The target is a bacterial DUF1971 domain-containing protein.

Target sequence: MTAPLPYRSTPVFDEETLPAALRASHSTKAGTWGLIRVIEGELKLTFPETGRTLLLAPGSPGQVNPGEIHFVTPLGPMRMQVDFHSLPPLPA

Starting minibinder: MSKSEIYWAKFNYLHFKARILLRIRRRLKKKGSSSMNSKIIKIISFILDQMFKELSDLWQKIEQQ

Every structure and binding outcome described here is a computational prediction, not a measurement.

## Mutant 1: Glu63Leu

Glu63Leu, in the binder's second helix, leaves predicted binding essentially unchanged. Glutamate rests against target His26, and leucine keeps that contact while also reaching target Phe84. Binder Phe52 and Ser56 gain contacts too, but these additions bring no clear benefit, so the starting sequence remains the working design.

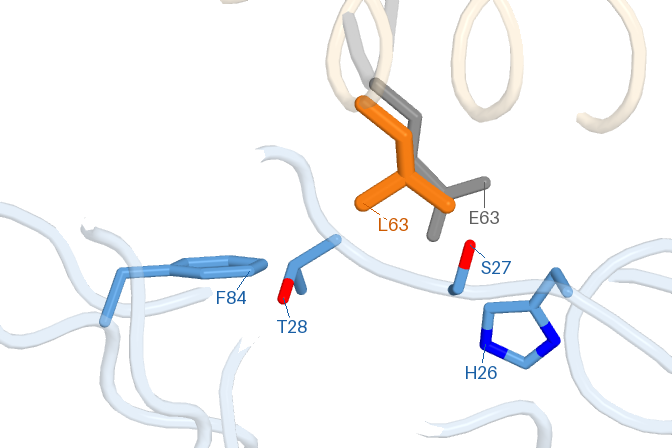
Glu63Leu, with the old side chain in gray, the new one in orange, and target His26, Ser27, Thr28 and Phe84 in blue. These views use one predicted model apiece and draw its polar contacts as dashes; the text counts only contacts that most of the models share.

## Mutant 2: Arg25Met

With Arg25Met, in the first helix, predicted affinity is lower. Arginine forms a salt bridge with target Glu16, whereas neutral methionine finds no lasting partner. A new bridge from binder Arg26 to target Asp14 apparently fails to compensate, and Arg25 stays.

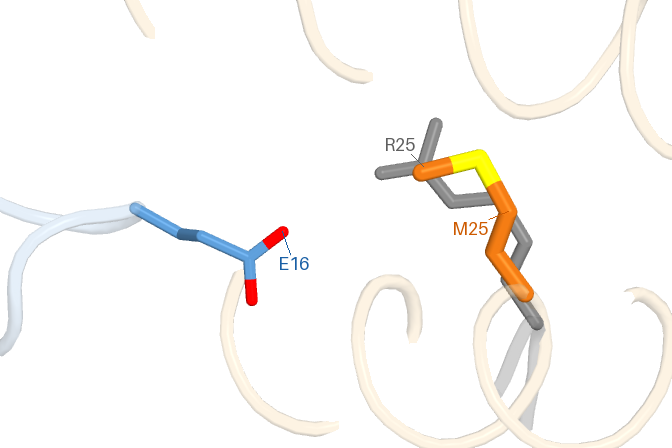
Arg25Met beside target Glu16.

## Mutant 3: Arg19Pro/Ser56Phe

Arg19Pro/Ser56Phe sharply reduces predicted binding and is discarded. In the working design, Arg19 grazes target Thr17 and Ser56 hydrogen-bonds to the backbone of target Ala21. The mutant cannot be placed reliably on the target. Proline may disrupt the first helix, and phenylalanine lacks serine's hydroxyl, but their effects cannot be separated.

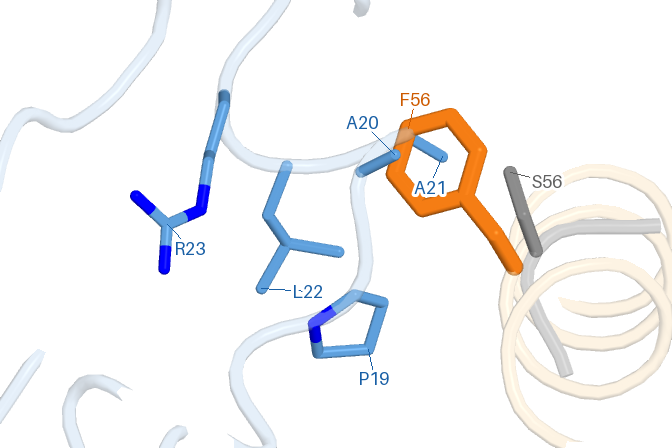
Ser56Phe overlaid on the earlier design's pose, near target Pro19 through Arg23.

## Mutant 4: Gln65Tyr

Gln65Tyr, at the binder's C-terminus, lowers predicted affinity. Glutamine only brushes target Lys29, while tyrosine makes a backbone hydrogen bond with it. That apparent gain does not explain the decline, and Gln65 is retained.

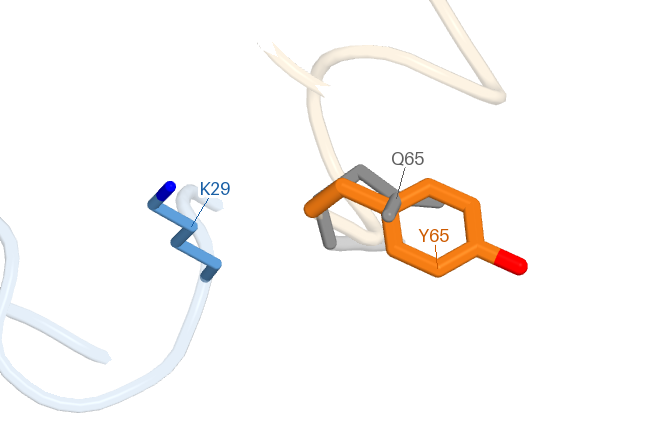
Gln65Tyr beside target Lys29.

## Mutant 5: Trp8Asp/His15Leu

For Trp8Asp/His15Leu, predicted binding is greatly reduced. Both original residues extend from the first helix: Trp8 lies against target Arg8, Thr10 and Phe84, and His15 against target Pro11 and Phe13. The mutant yields no dependable bound arrangement. Losing these rings plausibly removes important packing, though either substitution could dominate. Neither is kept.

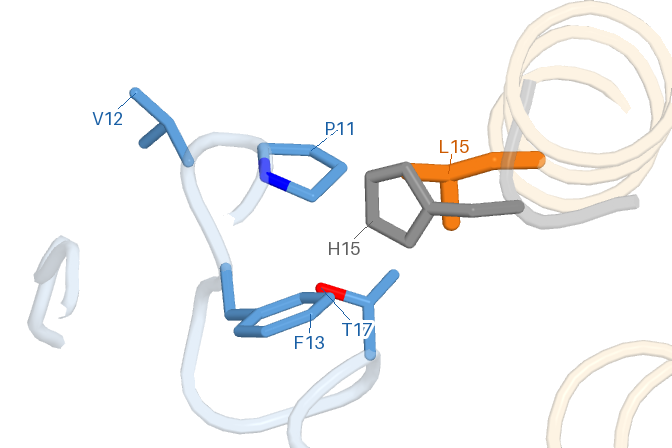
His15Leu with target Pro11, Val12, Phe13 and Thr17.

## Mutant 6: Glu63Ala

Glu63Ala reduces predicted binding and is set aside. Packing against target His26 disappears, while binder Ala63 and Gln65 form backbone hydrogen bonds with target Lys29. Since leucine is tolerated here, the loss probably reflects alanine's short reach more than the missing charge.

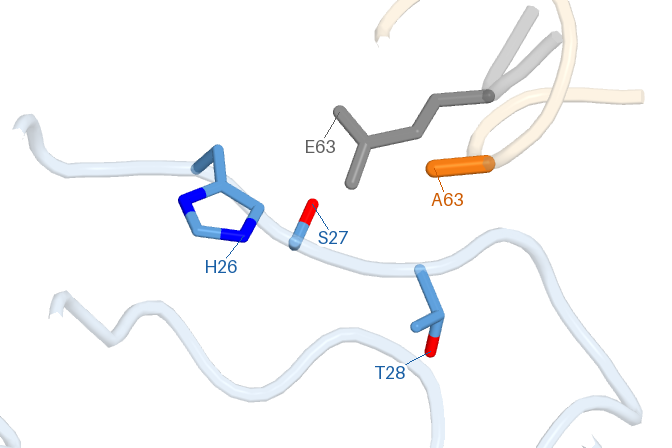
Glu63Ala near target His26, Ser27 and Thr28.

## Mutant 7: Met51Ile

With Met51Ile, in the second helix, predicted affinity is much higher. Neither side chain holds a steady contact with the target, but binder His15 gains a hydrogen bond to the backbone of target Val12. The effect seems indirect: branched isoleucine may alter how the helices sit together and present their binding face. This mutant becomes the working design.

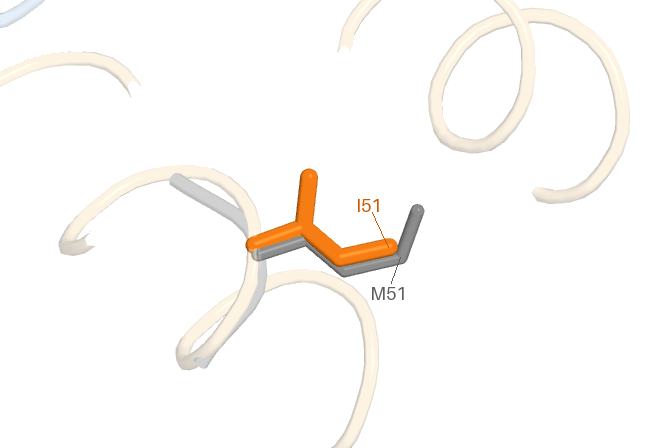
Met51Ile, with no target residue close enough to draw.

## Mutant 8: Glu63Tyr/Gln65Asp

Adding Glu63Tyr/Gln65Asp to the new working design strongly reduces predicted binding. Position 63 exchanges target His26 for Phe84, and Asp65 merely skims the target loop from Ser27 to Ala30. Leaving His26 may be costly, but the aspartate could also contribute. The pair is dropped.

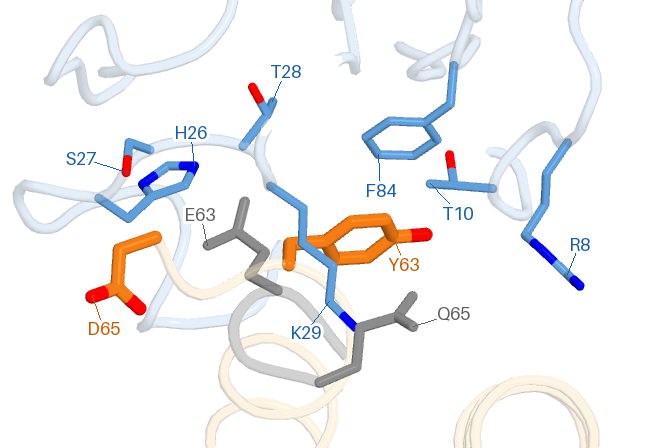
Glu63Tyr/Gln65Asp with target residues including His26, Lys29 and Phe84.

## Mutant 9: Ser56Tyr/Glu63His

Ser56Tyr/Glu63His gives much lower predicted affinity and is not adopted. Tyr56 leans on target Ala20 and Ala21 but loses serine's hydrogen bond, and His63 meets target Phe84 instead of His26. Binder Asn12 gains target Pro11, while Trp59 loses target Phe13. The new rings may together disturb the fit of the second helix.

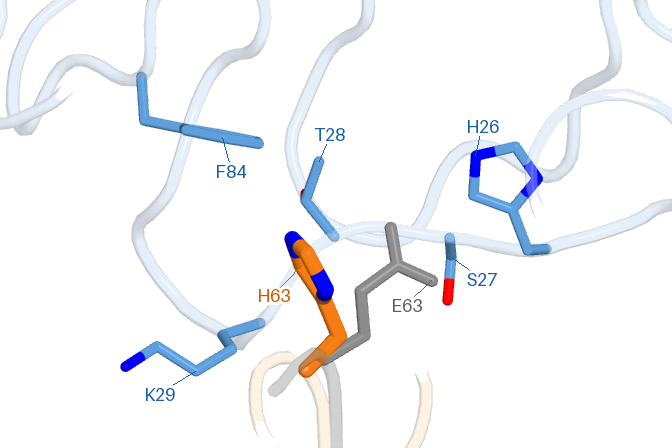
Glu63His near target His26 through Lys29 and Phe84.

## Mutant 10: Gln65Tyr

Gln65Tyr, now alongside Ile51, reduces predicted binding by a wide margin. Again a glancing contact with target Lys29 becomes a backbone hydrogen bond, which leaves the loss unexplained. Glutamine fares better in both backgrounds and stays.

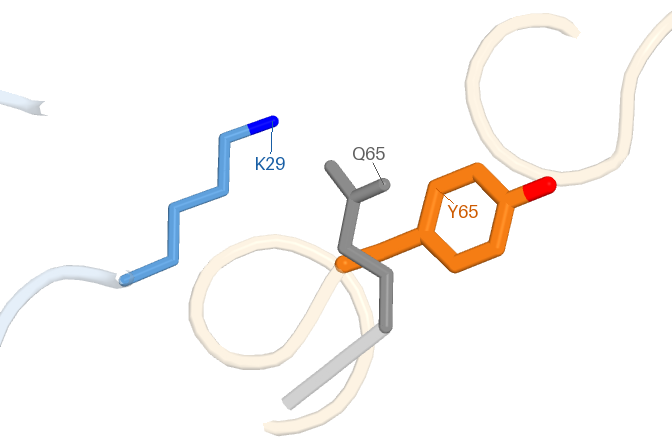
Gln65Tyr next to target Lys29.

## Mutant 11: Phe11Leu/Glu63Asp

After Phe11Leu/Glu63Asp, predicted affinity is far lower. In the first helix, Phe11 spans target Pro11, Phe13 and Pro19, whereas leucine reaches only Pro11. The shorter Asp63 loses target His26, and binder Ser56 loses its hydrogen bond, although His15 gains target Thr17. Thinner packing at either site could be responsible, and neither substitution advances.

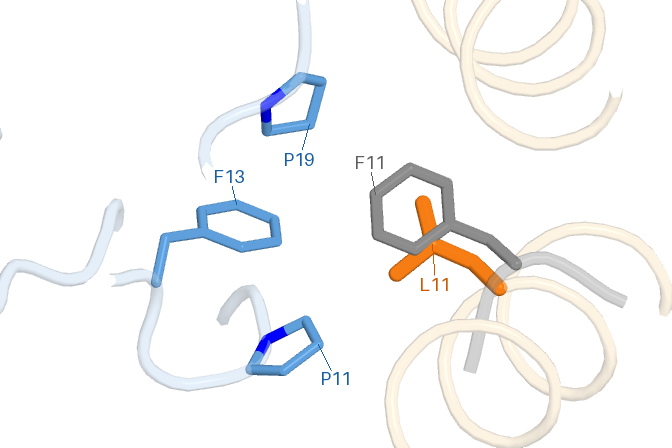
Phe11Leu with target Pro11, Phe13 and Pro19.

## Mutant 12: Trp59Met/Glu63Leu

Trp59Met/Glu63Leu improves predicted binding and joins Ile51 in the working design. In the second helix, Trp59 contacts target Thr10, Phe13, Ala21, Leu22 and Phe84; methionine keeps Ala21 and Leu22 and adds Pro19. Leu63 retains target His26, reaches Phe84 and forms a backbone-to-backbone hydrogen bond with Lys29. Binder Gln65 also gains a backbone hydrogen bond with that lysine.

Flexible methionine may let the helix settle while leucine takes over at target Phe84. Glu63Leu alone is neutral in the starting design, but that background lacks Ile51, so neither substitution can take sole credit.

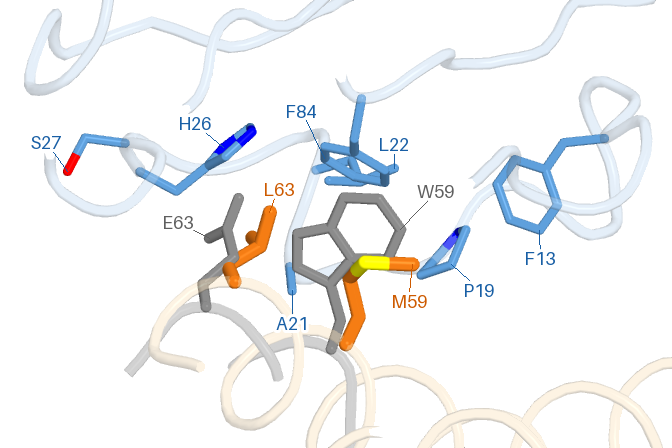
Trp59Met/Glu63Leu with target residues including Pro19, Ala21, Leu22, His26 and Phe84.

## Mutant 13: Leu22Met

Leu22Met, in the binder's first helix, leaves predicted affinity about level. Methionine preserves leucine's contact with target Glu16 and adds Thr17, which binder Phe52 now also engages. The salt bridge to Glu16 passes from binder Arg26 to Arg25, suggesting an even trade. The working design keeps leucine.

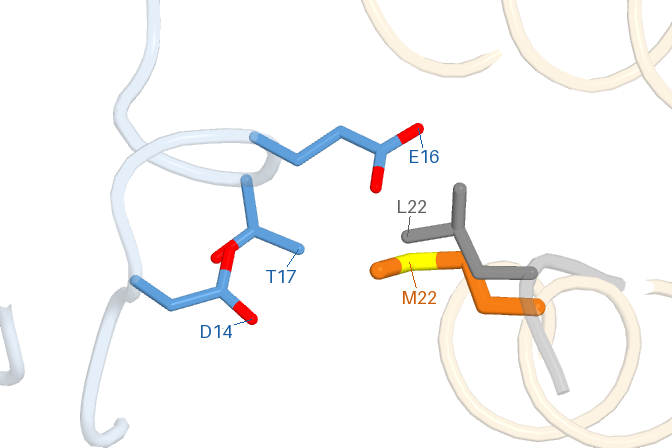
Leu22Met near target Asp14, Glu16 and Thr17.

## Mutant 14: Phe52His

With Phe52His, in the second helix, predicted binding is effectively unchanged. Phenylalanine lightly contacts target Glu16 and Thr17, and histidine just grazes Glu16. This peripheral site seems to accept either ring, and Phe52 remains.

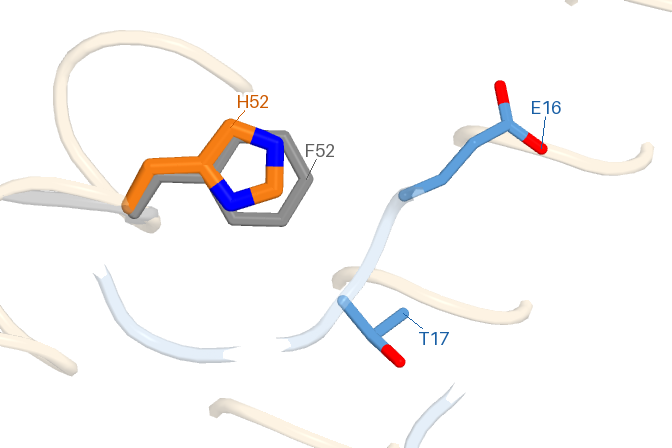
Phe52His beside target Glu16 and Thr17.

## Mutant 15: Phe52His/Met59Arg

Phe52His/Met59Arg lowers predicted affinity steeply and is rejected. No trustworthy model of the complex emerges. Because Phe52His alone is tolerated in the same background, arginine is the likely cause. Met59 nestles among target Pro19, Ala21 and Leu22, a nonpolar patch poorly suited to burying a charge.

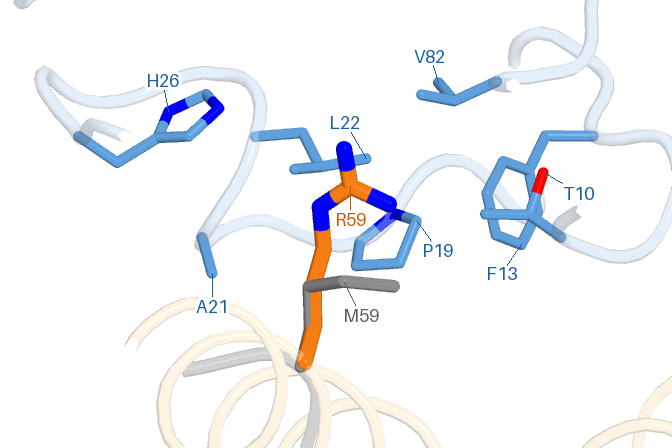
Met59Arg overlaid on the earlier design's pose, among target residues including Phe13, Pro19, Ala21 and Leu22.

## Mutant 16: Asn12Tyr/Gln64Asp

Asn12Tyr/Gln64Asp makes no appreciable difference to predicted binding. In the first helix, Asn12 scarcely reaches target Pro11, whereas tyrosine lies against it and hydrogen-bonds to the backbone of target Ser9. Position 64 only brushes target Lys29 either way. Binder Met59 loses target Pro19 and binder Gln60 loses target Ala21, perhaps offsetting the gains. The pair is not carried forward.

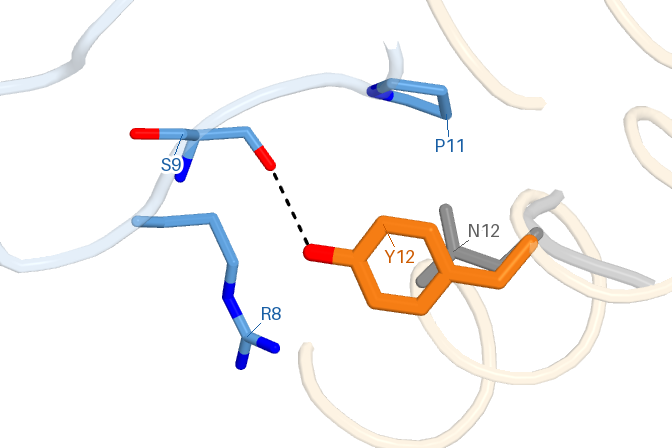
Asn12Tyr with target Arg8, Ser9 and Pro11.

## What the predictions favor

The best design carries Met51Ile/Trp59Met/Glu63Leu, with a confidently modelled interface and much higher predicted affinity than the start.

Final sequence: MSKSEIYWAKFNYLHFKARILLRIRRRLKKKGSSSMNSKIIKIISFILDQIFKELSDLMQKILQQ

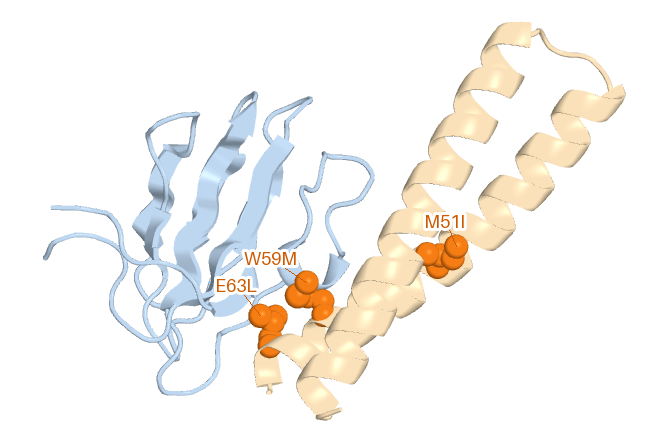
The final complex, with the target pale blue, the binder pale orange, and the Met51Ile/Trp59Met/Glu63Leu side chains as orange spheres.

On the binder's first helix, the predictions favor keeping the rings of Trp8, Phe11 and His15, which cover the target surface around Thr10, Pro11, Phe13 and Phe84, although each is tested only in a double mutant. They also favor arginine at binder positions 25 and 26, within reach of target Glu16.

On the second helix, they favor isoleucine at the noncontacting position 51, a small hydrogen-bond donor at 56 for the backbone of target Ala21, and nonpolar methionine at 59 paired with leucine at 63, which spans target His26 and Phe84. They disfavor arginine at 59, tyrosine at 65 and replacements at 63 that abandon target His26. Proline within the first helix is also suspect. Extra contacts alone do not ensure higher predicted affinity.